The target is the pheromone-binding protein Gp-9-like isoform X1 from Wasmannia auropunctata: MSKTDVQICFNKTNVNLTDLMMMDQLVNDEVQTASINNSALKVSCLFACLLQKKGLMVGTNINVERMKEEMDNKSHLNTKDIAVRNNILDICIDRVKSKTNECDVILKLVLCVIAETKRYHKSIIR

The starting design is a 65-residue minibinder: EEFSFAELLRLLLQVARGDDDPKTVKKRLEEKASLAESSSSSSESEWRRFQFFIFLDFIEILIDD

In silico complex, binder last:
């Protein structure tokens, strides 16, 4: 990813530091507000732009197999956790397939990953 | 905090502002990964670490050359 491509995507989506902090709050909190949702959508548009620059997203379609392959090569997770993450990605990307807006696809994907990681954690902690 | 998604995203913003290049950000992401790997694990924080690594791996493929 070139520096220019990152700059293009940030300028296009108008994402600022406040938006990033609101997105962090979404990841850490279960309660959603209008301001958090607005910022999360802007950050999701940023992610969609960056994925499209990489060719990992075309229109609203995410190449999940290539994304898993690239993440596997860079992963800080052990082999067992990679398999769990890849299963969560399969579930979540399938769940968002019918959306027609790339920003909404990514927002729903992020929310799904958050929920599925919590569900997985609860299933092993008793 | 060491599991902050905002910190990962802020590194991307620094590339956009011209303050850092992608190689420098990649090195900083690796440093954050090392801190997260070595941090103490409780039951409650292990789940957040797993989630953090998913997002970290995602951010890293976005800036990969």
């Amino acid at each position: 990813m070139s520096k220019t491509d990152v700059q293009i995507c940030f300028n296009k989506t108008n994402v600022n530091l406040t938006d990033l902090m609101m997105m962090d709050q979404l990841v850490n909190d279960e309660v959603q507000t209008a301001s958090i949702n607005n910022s999360a959508l802007k950050v999701s548009c940023l992610f969609a732009c960056l994925l499209q620059k990489k060719g990992l997203m075309v229109g609203t379609n995410i190449n999940v197999e290539r994304m898993k392959e690239e993440m596997d090569n860079k992963s800080h997770l052990n082999t067992k956790d990679i398999a769990v993450r890849n299963n969560i990605l399969d579930i979540c990307i399938d769940r968002v397939k019918s959306k027609t807006n790339e920003c909404d696809v990514i927002l729903k994907l992020v929310l799904c990953v958050i929920a599925e990681t919590k569900r997985y954690h609860k299933s092993i902690i008793r | 905090e060491e599991f902050s998604f905002a910190e990962l995203l802020r590194l991307l913003l620094q590339v956009a502002r011209g303050d850092d290049d992608p190689k420098t950000v990649k090195k900083r992401l690796e440093e954050k990964a090392s801190l997260a790997e070595s941090s103490s694990s409780s039951s409650e924080s292990e789940w957040r670490r797993f989630q953090f690594f998913i997002f970290l791996d995602f951010i890293e493929i976005l800036i990969d050359d």

The site is mostly helical. Binder helix 1 lies against target F10, L17, L20 and D24, while helix 3 runs from target H121 past R85 to a hydrophobic patch of F47, L50 and L51. Helices 2 and 3 both meet the target loop that carries H76.

All structures and shifts in binding described here come from computation, and no measurement has confirmed them. Each variant is compared with the reference, the leading design at that point, which is initially the starting sequence. Changes always refer to binder residues.

## Variant 1

With E30R in helix 2 and F58Y in helix 3, the binder is predicted to bind worse. Position 30 only grazes target H76 either way. F58 rests against target F47, L51 and M67, whereas tyrosine keeps M67, reaches M71 and leaves the other two. Its hydroxyl may suit this nonpolar patch poorly, though neither change is tested alone.

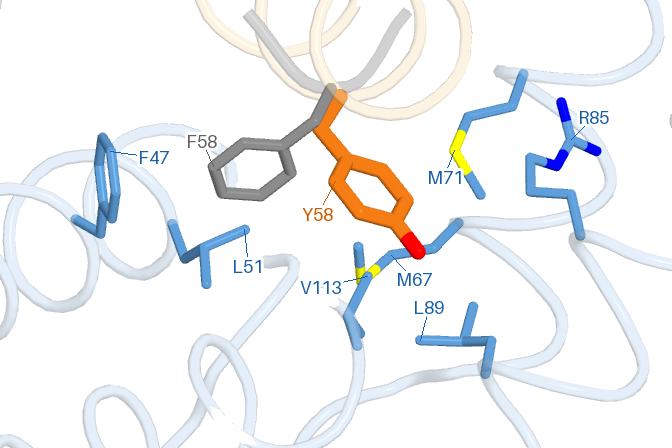
F58Y among target F47, L51, M67 and M71, with the old side chain gray, the new one orange and target residues blue. Here and below, any dashes link polar atoms that lie close in one sampled model; the text counts only contacts that most of the models share.

## Variant 2

F5Q and A16T, both in helix 1, are expected to hurt. Glutamine keeps the backbone hydrogen bond to target D24 but gives up the ring's contacts with M23, V27 and F47. Threonine adds target V6 while losing a backbone bond to Q7. Either loss could contribute.

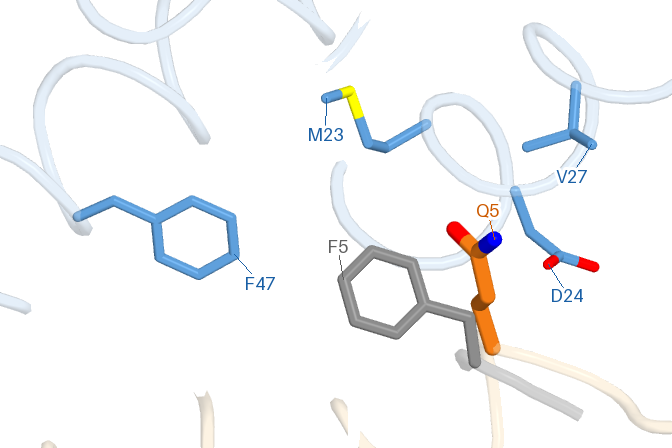
F5Q beside target M23, D24, V27 and F47.

## Variant 3

The predicted effect of K26E and A33D in helix 2 is negative. Glutamate removes a like-charge approach to target K74, which looks helpful, but aspartate loses alanine's contact with target H76. Helix 1 also slips from target K3, Q7 and L17, so the cost may extend beyond the changed positions.

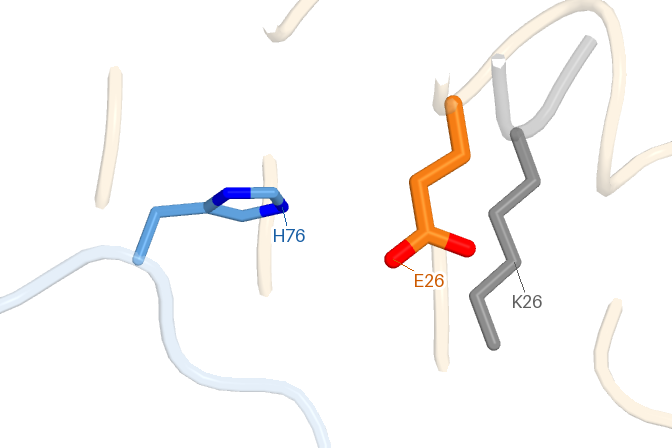
K26E near target H76, with the old binder laid onto the new pose.

## Variant 4

L9K in helix 1 and L62R in helix 3 are expected to give a far weaker binder, and no reliable binding arrangement emerges. In the reference, L9 meets target L20 and F47, and L62 meets L50 and L51. Placing charges against these hydrophobic surfaces is the likely problem.

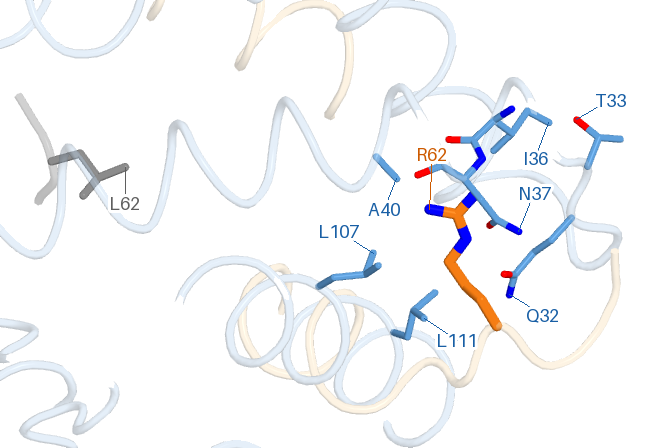
L62R with target Q32, T33, I36, N37, A40, L107 and L111, the variant laid onto the earlier design's pose.

## Variant 5

The modelled interaction gets weaker with R10L in helix 1 and I63W in helix 3. Arginine lies against target L17, while the shorter leucine only skims L17 and L20. W63 gains a backbone bond to target M1, but binder F58 loses target M67. These small shifts do not single out a cause.

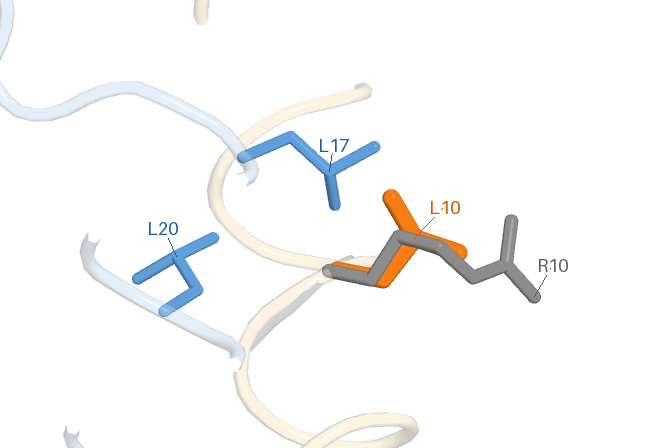
R10L next to target L17 and L20.

## Variant 6

R10Y and R48M leave predicted binding about the same. Tyrosine preserves the contact with target L17, while methionine in helix 3 drops the hydrogen bond to target N28. Neither arginine appears essential, and the changes are not kept.

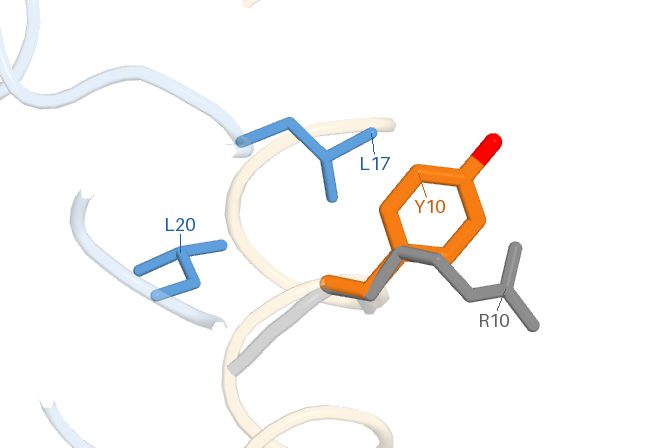
R10Y next to target L17 and L20.

## Variant 7

A binder carrying F5Y and L12A in helix 1 is predicted to bind worse. Tyrosine retains target V27 and the D24 backbone bond but loses M23 and F47. Alanine scarcely reaches target F10, which leucine covers, and binder V15 parts from target K3 and V6. Thinner hydrophobic contact along the helix is a plausible reason.

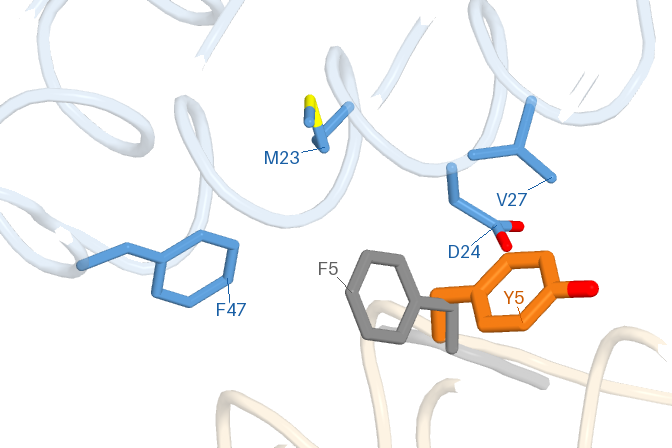
F5Y beside target M23, D24, V27 and F47.

## Variant 8

F5R with L62Q has a strongly negative predicted effect, leaving the binder's placement uncertain. F5 normally touches target M23, V27 and F47, and L62 touches L50 and L51. As in variant 4, polar groups replace nonpolar contacts on two helices at once, so their shares cannot be separated.

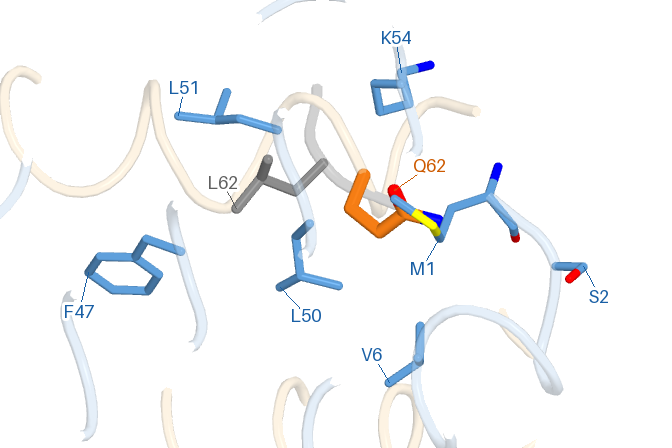
L62Q near target F47, L50, L51 and K54, the variant laid onto the earlier design's pose.

## Variant 9

F50M and L56N in helix 3 are expected to hurt. Methionine keeps target L77, D81, V84 and T117 but misses R85 and I88, suggesting that the broad ring fills this surface better. Asparagine largely withdraws from target H76, and hydrogen bonds from binder Q51 to target T117 and binder D57 to the H76 backbone disappear.

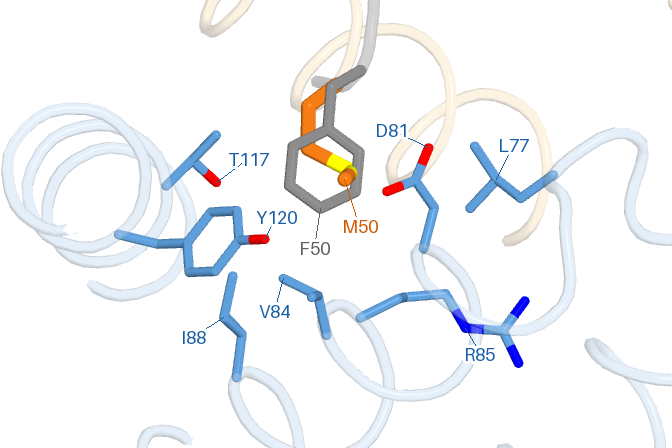
F50M among target L77, D81, V84, R85, I88, T117 and Y120.

## Variant 10

With I61L in helix 3 and D64Q in the tail, the modelled interaction gets stronger. Leucine keeps target E70, M71 and the K54 backbone bond, and adds target L56 and M67. Glutamine trades a salt bridge with target K74 for a hydrogen bond, while binder L62 gains target F47. Leucine's different branching may fit the hydrophobic patch better, although the credit belongs to the pair. This becomes the reference.

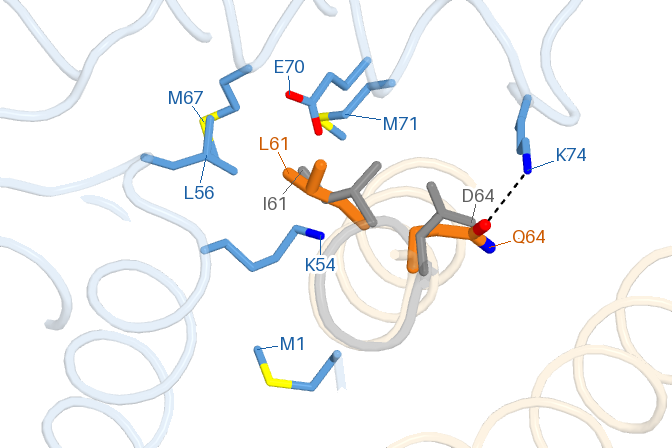
I61L and D64Q with target M1, K54, L56, M67, E70, M71 and K74.

## Variant 11

L56V in helix 3 and D65E at the C-terminus make little predicted difference. Valine still touches target H76, and glutamate loses aspartate's hydrogen bond to the target M1 backbone. That terminal bond seems dispensable, and the reference stays.

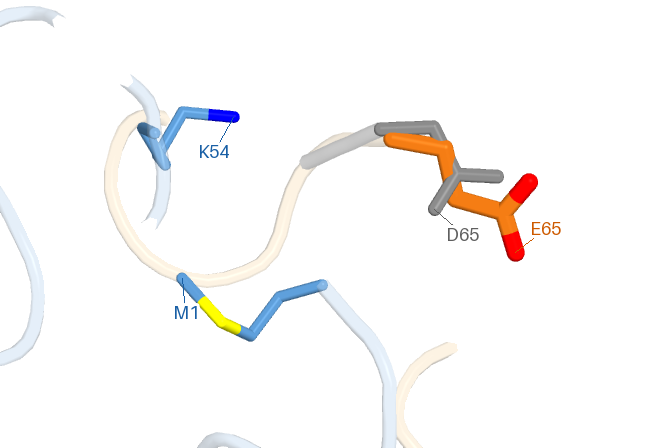
D65E near target M1 and K54.

## Variant 12

Pairing A33I with D65E is expected to give a weaker binder. Isoleucine contacts target H76 as alanine does, the M1 bond is again lost, and binder F55 and I59 gain hydrophobic contacts. The contacts do not explain the decline. Since variant 11 tolerates D65E, extra bulk at position 33 is the likelier suspect.

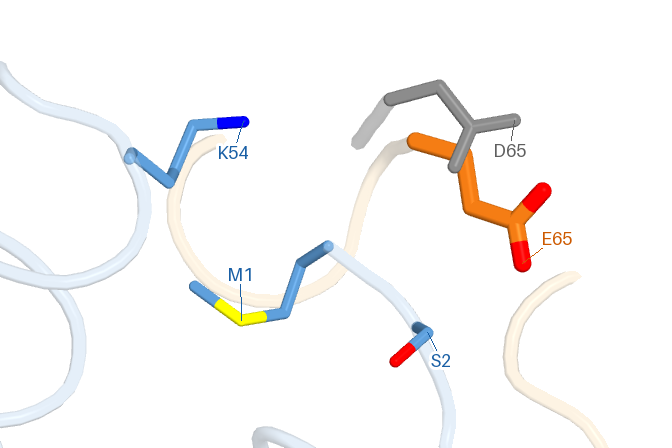
D65E near target M1, S2 and K54.

## Variant 13

The combination of D57N and L62R in helix 3 is predicted to bind much worse, with no dependable model of the complex. Neutral asparagine cannot reproduce D57's salt bridge with target R85, and arginine replaces a leucine seated against target F47, L50 and L51. Every polar replacement of L62 accompanies a steep decline, though always alongside another change.

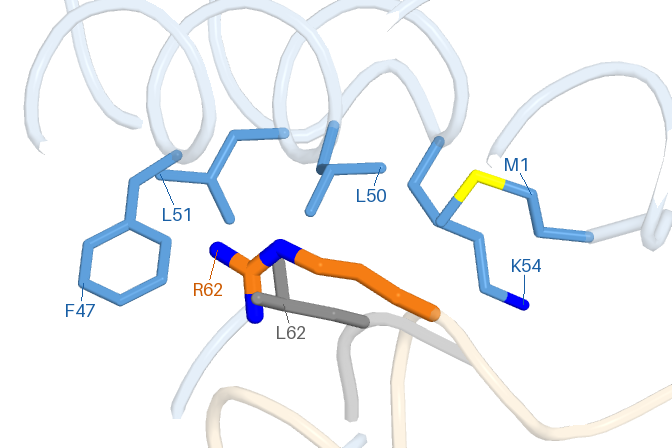
L62R near target M1, F47, L50, L51 and K54.

## Variant 14

For R48K and L56M in helix 3, the predicted effect is negative. Lysine hydrogen-bonds to target N28, which arginine only brushes in the current reference, and methionine maintains contact with target H76. Binder A16 loses target Q7, but the contacts offer no clear explanation.

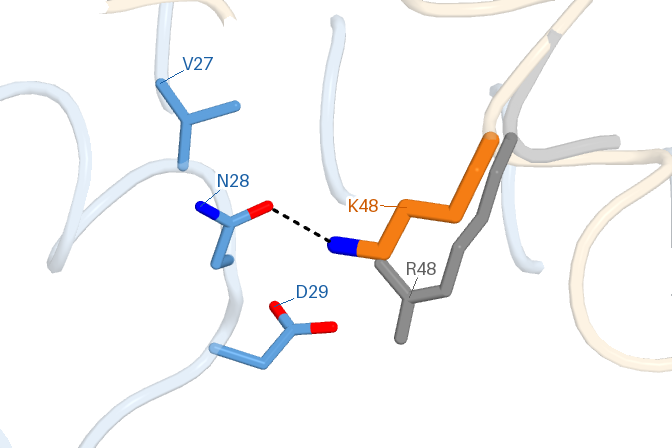
R48K beside target V27, N28 and D29.

## Variant 15

F55R and L56N in helix 3 weaken the modelled interaction. Arginine still reaches target V27 but brings a charge to a nonpolar neighbor, and asparagine leaves target H76. Binder F5 also loses target M23 and F47. L56N appears in variant 9's decline too, so a nonpolar residue may be preferable there.

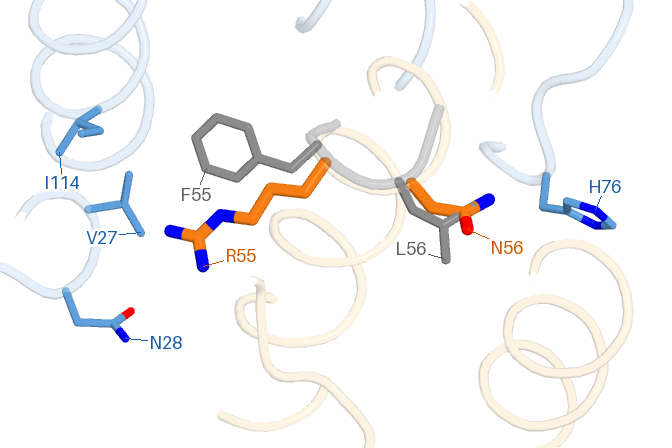
F55R and L56N with target V27, N28, H76 and I114.

## Variant 16

A6L in helix 1 and E60R in helix 3 are expected to help. Leucine extends alanine's contact with target D24 to the hydrophobic L20 and M21. Arginine leaves target H76 and hydrogen-bonds to the K74 backbone, while binder E30 and E37 take up hydrogen bonds with H76. These gains seem to outweigh binder F5's loss of target M23, F47 and the D24 bond, though neither change is isolated. Both are kept.

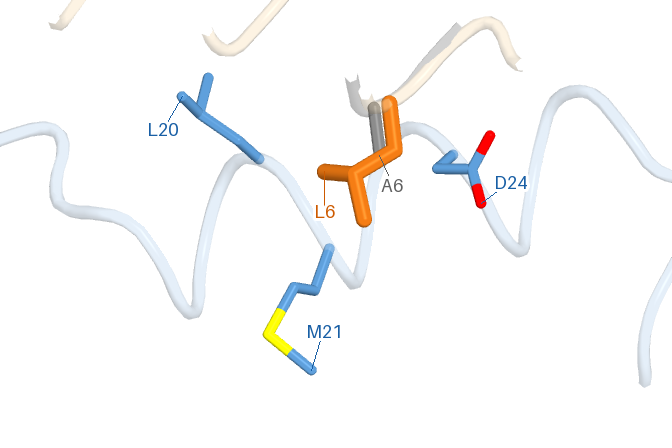
A6L against target L20, M21 and D24.

## The final design

Variant 16 is the best overall, carrying A6L, E60R, I61L and D64Q. It is predicted to bind far better than the start, and its interface is modelled with confidence.

Its sequence is: EEFSFLELLRLLLQVARGDDDPKTVKKRLEEKASLAESSSSSSESEWRRFQFFIFLDFIRLLIQD

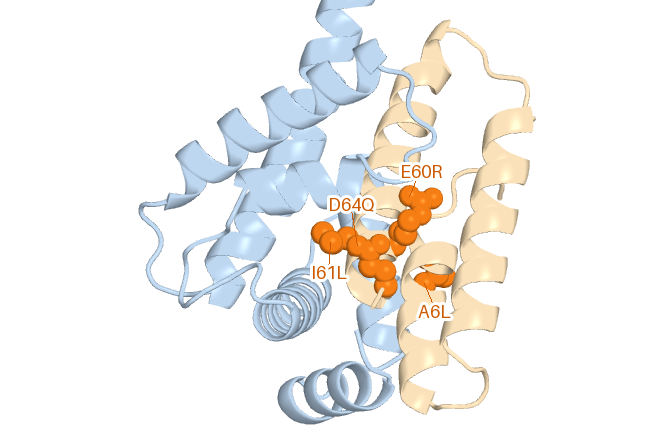
The final complex, with the target pale blue, the binder pale orange and side chains that differ from the start as orange spheres.

The predictions, all drawn from paired changes, favor a broad hydrophobic face. Binder L9, F58 and L62 surround target F47, and leucine at 61 sits beside them against target L56. Helix 1 is best served by phenylalanine at 5, leucine at 6 for target L20 and M21, and leucines at 12 and 13 for target F10. An aromatic ring at 50 suits the surface around target V84 and R85, with nonpolar residues at 55 and 56.

Polar groups are favored where they have partners: binder D57 with target S75 and R85, R60 with the K74 backbone, E30 and E37 with H76, and Q64 with M1, K54 and E70. Positions 10, 48 and 65 tolerate some substitutions. The predictions argue against enlarging A33, shrinking L12, adding hydroxyls to F5 or F58 and, above all, putting charged or polar side chains into the hydrophobic face around L9 and L62.